Biochemist: The target is aryl-sulfate sulfotransferase from Tardiphaga, possibly just one domain of it.

Target sequence: MPNLRKPTKPRKQTFSRTDRTSTSVSLEDAFWEALTEIASEAGMSRLALIRRIDCDRVHFNLTSAIRVSVVEHFIAKYRSATGANGRTPS

Starting minibinder: SEEEEEVRERVDSTLDRALRYLKILIERADEIEEDSPYAYLAEQLIIELAQALYQLARNTDDLEKLAELAEEIIEIIEEAEEVLEAD

The structures and binding effects here are model predictions, so experiments might show something different.

Were the binder to carry R8Y/E43W, how would it fare against the target?

Structural biologist: Likely worse than the start, which remains the current lead. Y8 still touches target T82 but loses arginine's hydrogen bond to target Y78. W43 trades a salt bridge with target R67 for a graze of target S64. Either loss could matter.

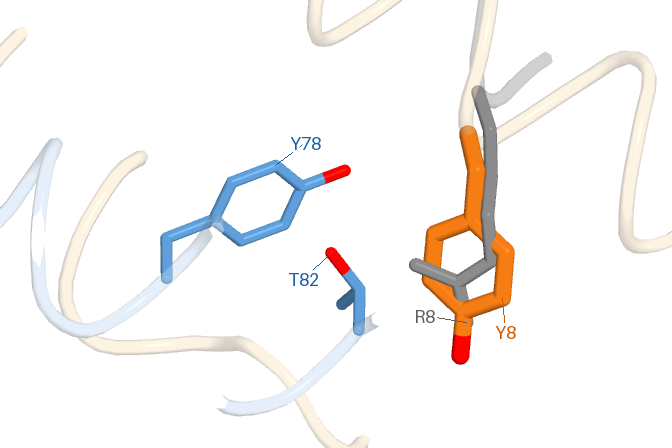
R8Y beside target Y78 and T82, with the old side chain gray, the new one orange and target residues blue. The close-ups each come from a single predicted structure, whose polar contacts are dashed; the text counts only contacts that most of the models share.

Biochemist: Any binding penalty from L22D/Q51R?

Structural biologist: Yes, a predicted penalty. D22 puts a charge against the target's hydrophobic V71, probably a poor match, and R51 gives up glutamine's contact with target F31. The binder also shifts.

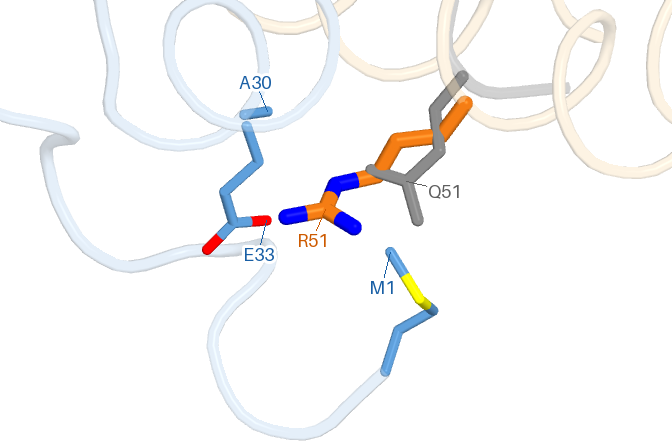
Q51R near target M1, A30 and E33, with the old binder overlaid on the new pose.

Biochemist: What happens to binding if we go with R8G/A57E?

Structural biologist: It is predicted to get much weaker. G8 loses the hydrogen bond to target Y78. Binder A57, on the second helix, sits against target F74 and I75, where a larger, charged residue presumably fits badly. The binder moves, and E57 meets target M1 instead.

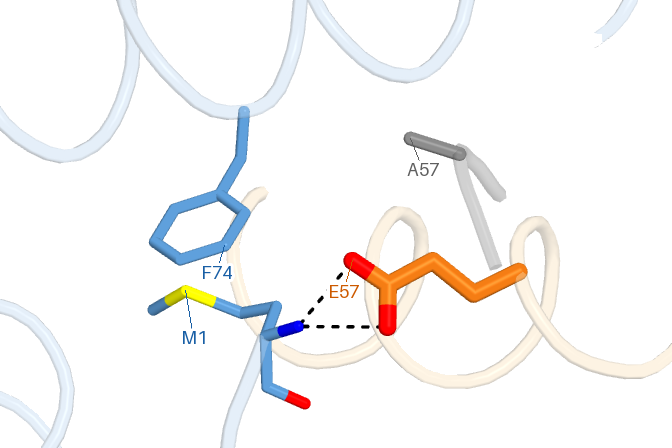
A57E with target M1 and F74, the old binder overlaid on the new pose.

Biochemist: How would a candidate carrying K23E/E27D compare with the current lead?

Structural biologist: Likely worse. Binder K23 forms a salt bridge with target E72, whereas E23 puts two negative charges together, a plausible cost. Binder position 27 also switches from target F60 to a hydrogen bond with neighboring H59.

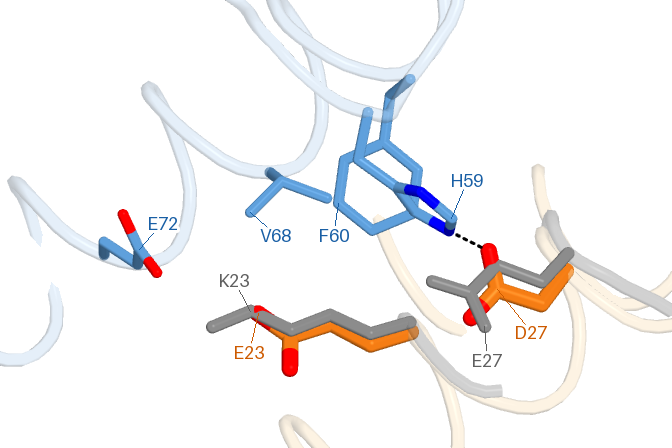
K23E/E27D with target H59, F60, V68 and E72.

Biochemist: Is there a binding penalty from L22K/E48I?

Structural biologist: Yes, a large one is predicted. K22 pairs with target E72 and I48 meets target L4, but the binder shifts and its K23 loses target F60 and E72. The new salt bridge may merely displace the old one.

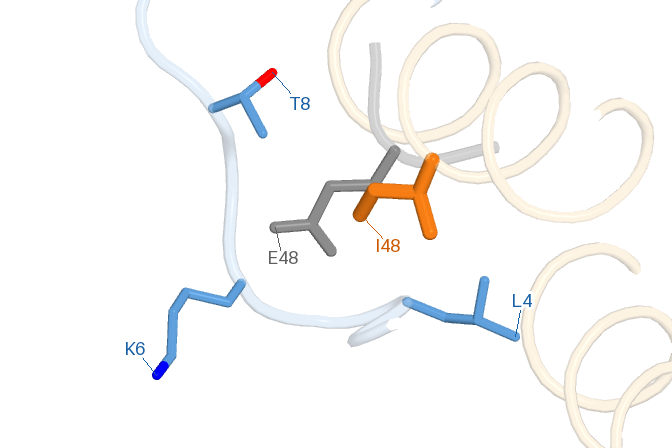
E48I near target L4, K6 and T8.

Biochemist: What happens with E27Y/A50I?

Structural biologist: Predicted binding gets far weaker. Y27 only brushes target F60. Binder A50 nestles against target F31 and R67, whereas I50 meets target V70 in a displaced pose, suggesting little room for extra bulk.

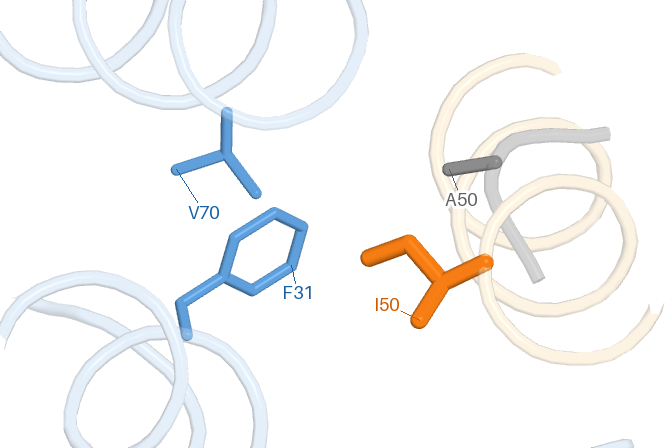
A50I with target F31 and V70, the old binder overlaid on the new pose.

Biochemist: Were the binder to carry A57K/L66I, how would it fare?

Structural biologist: Likely far worse. The binder moves, and position 57 leaves target F74 and I75, pairing with target E37 but nearing the target's like-charged K77. I66 loses a faint contact with target Y78. Charge of either sign seems unwelcome at 57.

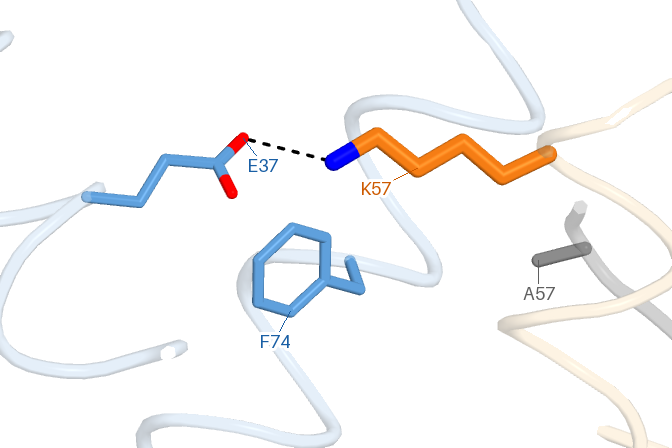
A57K with target E37 and F74, the old binder overlaid on the new pose.

Biochemist: Any penalty from I46V/L53I?

Structural biologist: None; it's a predicted bonus, and this candidate becomes the current lead. I53 keeps leucine's contact with target V71 and adds target I75, while position 46 still only grazes target R67. Isoleucine's branching may suit that hydrophobic surface, though neither change is isolated.

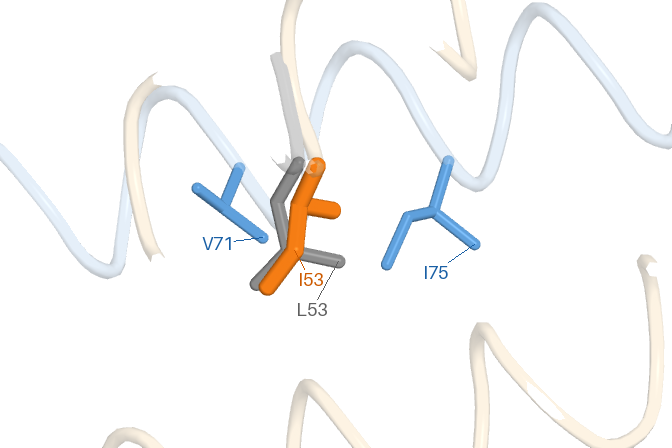
L53I against target V71 and I75.

Biochemist: What happens to binding if we add E43N/Q55L?

Structural biologist: It is predicted to improve, so both changes join the current lead. L55 rests against target R5, perhaps along its aliphatic stem, which glutamine hardly reaches. Binder E43 has already lost steady target contact by this stage, and N43 makes none either.

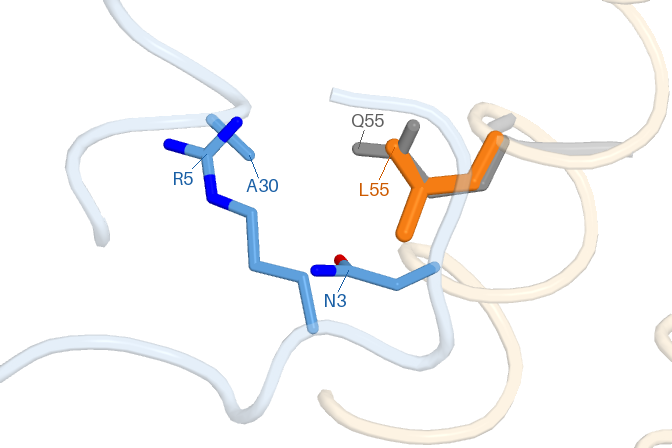
Q55L with target N3, R5 and A30.

Biochemist: How would L15Q/I47V fare relative to that lead?

Structural biologist: Likely on par, so the lead stands. Q15 keeps target I75 and swaps contact with target Y78 for a hydrogen bond to adjacent R79. The shorter V47 retains target P7 and E28 but loses R67. Gains and losses may cancel.

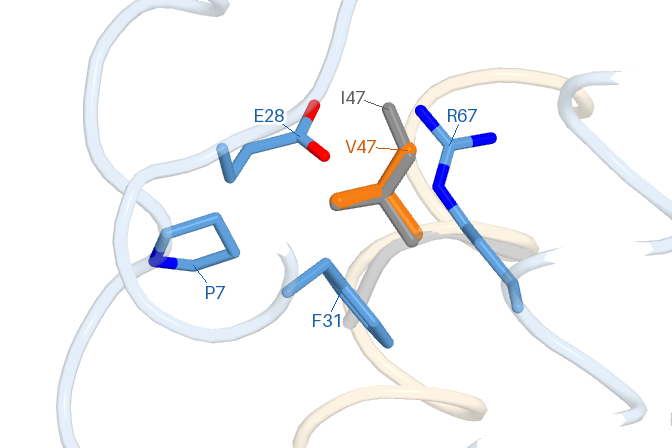
I47V with target P7, E28, F31 and R67.

Biochemist: Any binding penalty from K23R/Y54R?

Structural biologist: Yes, one is predicted. R23 preserves the salt bridge to target E72 but loses target V68. Binder Y54 covers the target's A30, A34, V70 and F74. R54 gains salt bridges to target E33 and E37, yet abandons A30 and V70 as the pose shifts. Charge pairing may not replace the ring's fit.

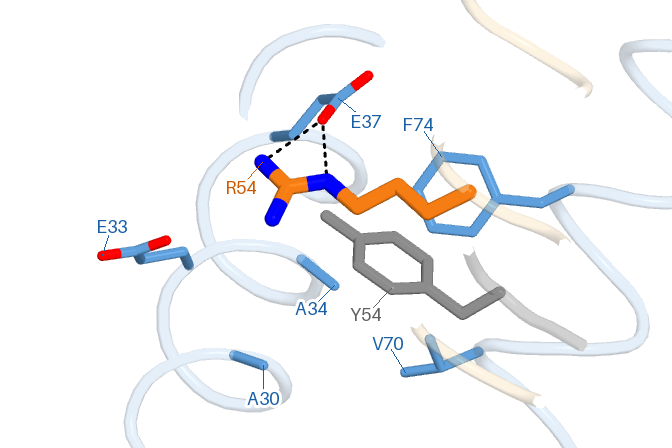
Y54R among target A30, E33, A34, E37, V70 and F74.

Biochemist: What if we go with L15Q/Y54R?

Structural biologist: Predicted binding gets weaker. Q15 makes the same trade as before, while R54 pairs with target E37 and keeps only F74 from tyrosine's patch. The binder moves again. Since L15Q appears in an earlier neutral candidate, suspicion falls on Y54R.

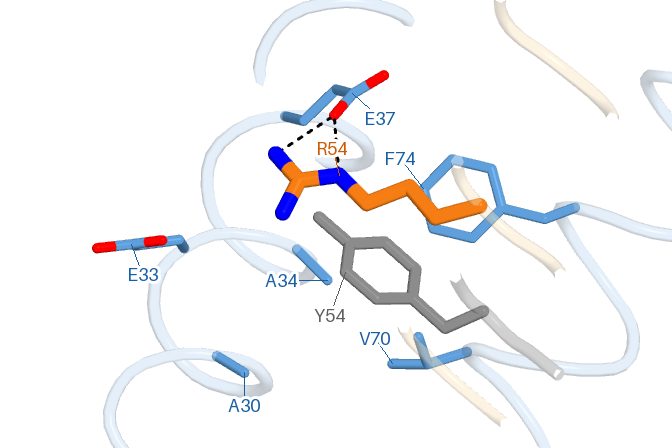
Y54R with target A30, E33, A34, E37, V70 and F74.

Biochemist: And how would a binder carrying I26V/Y54R fare?

Structural biologist: Likely worse than the current lead. V26 keeps target F60 and S64 and adds R67. R54 again gains target E37 while losing target A30 and V70 in a shifted pose. The same result with different partners suggests tyrosine suits this patch better.

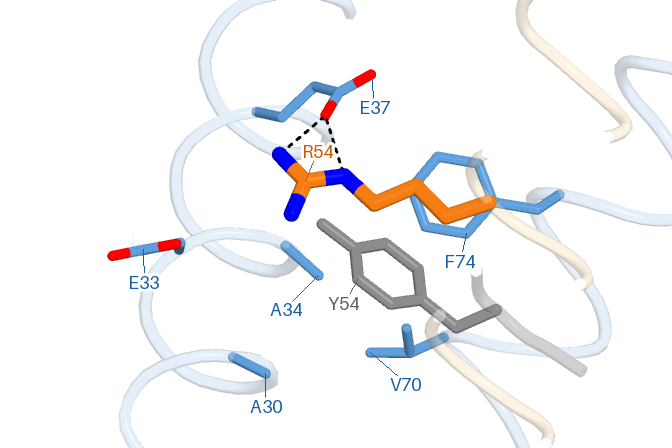
Y54R beside target A30, E33, A34, E37, V70 and F74.

Biochemist: Does V11I/K23I carry a penalty?

Structural biologist: None is predicted, and no bonus either, so neither change is kept. I11 touches target Y78 as valine does. I23 retains target F60 but loses target V68 and the E72 salt bridge, which therefore looks dispensable.

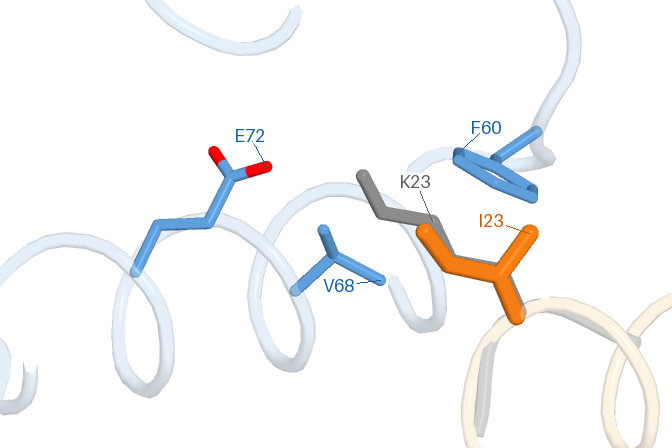
K23I with target F60, V68 and E72.

Biochemist: What happens to binding with I26L/K65A?

Structural biologist: It weakens greatly in the prediction. The pose shifts, and binder R8 and L15 lose their hold on target Y78. Local contacts don't explain why: L26 still meets target F60 and S64, and position 65 only skims the target's N-terminal loop either way.

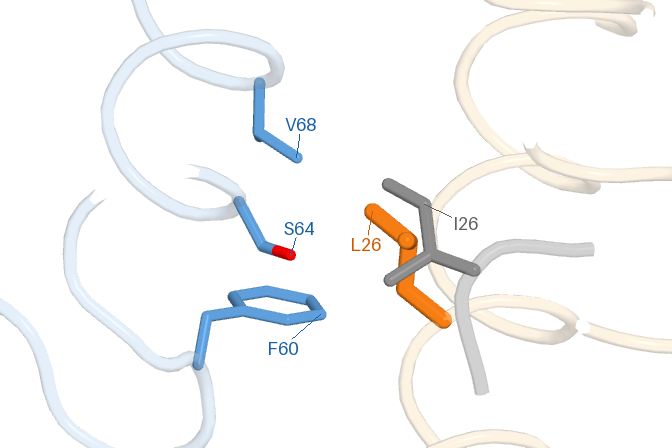
I26L with target F60, S64 and V68.

Biochemist: Were the binder to carry E9F/L19F, how would it compare?

Structural biologist: Likely level with the current lead, which stays. Position 9 has no steady target contact either way. The larger F19 adds target V68 and V71 to leucine's partners, E72 and I75, while binder K23 loses its salt bridge. Broader contact brings no evident gain.

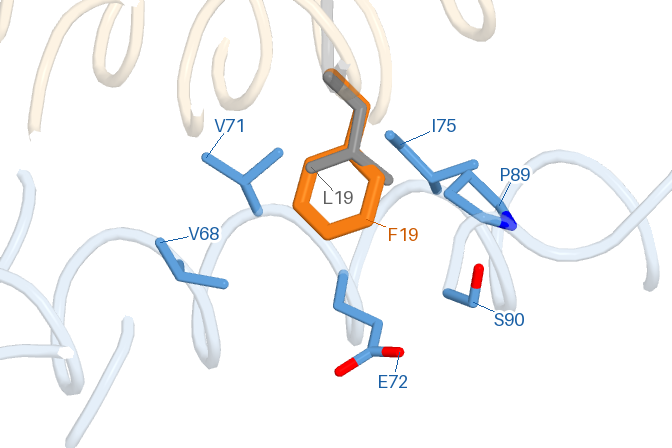
L19F with target V68, V71, E72, I75, P89 and S90.

Biochemist: Any binding penalty from A57D/L69R?

Structural biologist: Yes, a large predicted one. D57 loses target F74, R69 loses target L4, and neither finds a steady partner as the binder shifts. Both put charge where hydrophobic contact was, a likely cause.

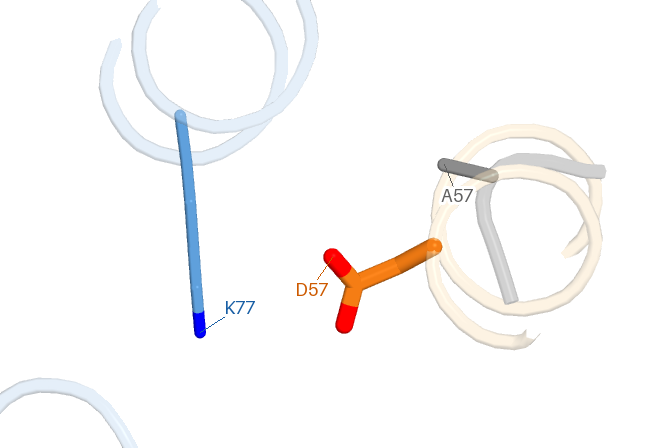
A57D with target K77, the old binder overlaid on the new pose.

Biochemist: What happens if we go with I53L/Y54H?

Structural biologist: Binding is expected to get far weaker. The restored L53 touches target V71, F74 and I75 in an altered pose. H54 hydrogen-bonds to target E37 but loses target A30, A34 and V70. The smaller, more polar ring may cover that patch poorly, though the reversal at 53 could contribute.

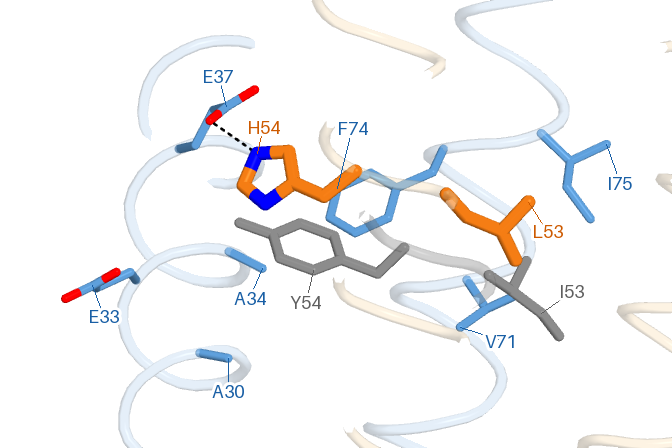
I53L/Y54H with target A30, E33, A34, E37, V71, F74 and I75.

Biochemist: How would V46A/Q51R fare against the current lead?

Structural biologist: Likely worse. A46 loses a marginal contact with target R67. Binder Q51 hydrogen-bonds to the target's R5 backbone and touches its P7, A30 and F31, whereas R51 keeps only F31. Both candidates with Q51R fall behind, suggesting glutamine fits better.

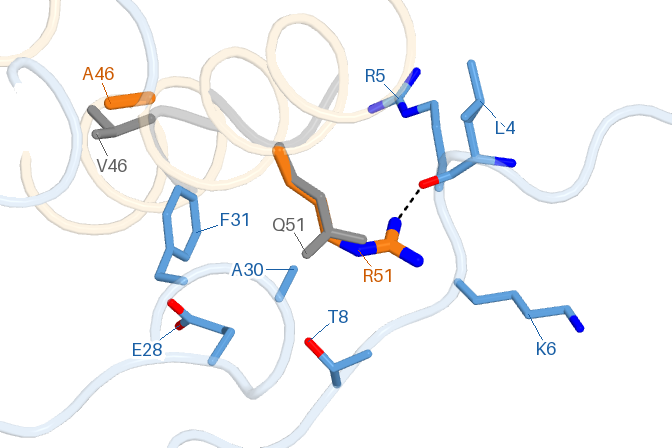
V46A/Q51R with target L4, R5, K6, T8, E28, A30 and F31.

Biochemist: Which design comes out best overall?

Structural biologist: The one carrying E43N/I46V/L53I/Q55L, which is predicted to bind better than the start and has a confidently modelled interface.

Final sequence: SEEEEEVRERVDSTLDRALRYLKILIERADEIEEDSPYAYLANQLVIELAQAIYLLARNTDDLEKLAELAEEIIEIIEEAEEVLEAD

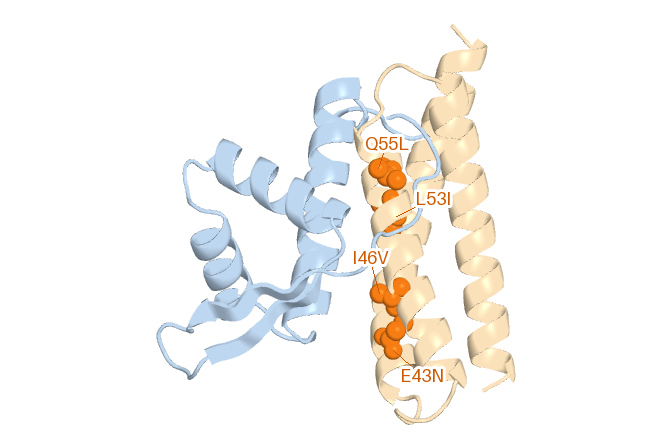
The final complex, with the target pale blue, the binder pale orange and side chains that differ from the start as orange spheres.

Biochemist: So what does this target want from a binder?

Structural biologist: The predictions favor close hydrophobic contact with the target helix bearing V71, F74, I75 and Y78. Because the changes come in pairs, individual preferences remain inferences.

On the binder's second helix, they favor small alanines at 50 and 57, isoleucine at 53, and tyrosine at 54 to span target A30, A34, V70 and F74. Binder Q51 and L55 engage the target's N-terminal loop, and binder R58 pairs with target E37.

On the first helix, V11, L15, L19 and I26 supply hydrophobic contact, R8 hydrogen-bonds to target Y78, and D12 and D16 pair with target R79. There is some latitude: I11, Q15, F19 and I23 all appear in candidates with roughly unchanged predicted binding.

The predictions argue against charge at binder positions 22 and 57, extra bulk at 50, an acid at 23, arginine at 51, and arginine or histidine at 54. They also favor preserving the pose: every candidate that shifts it fares worse, even with new salt bridges.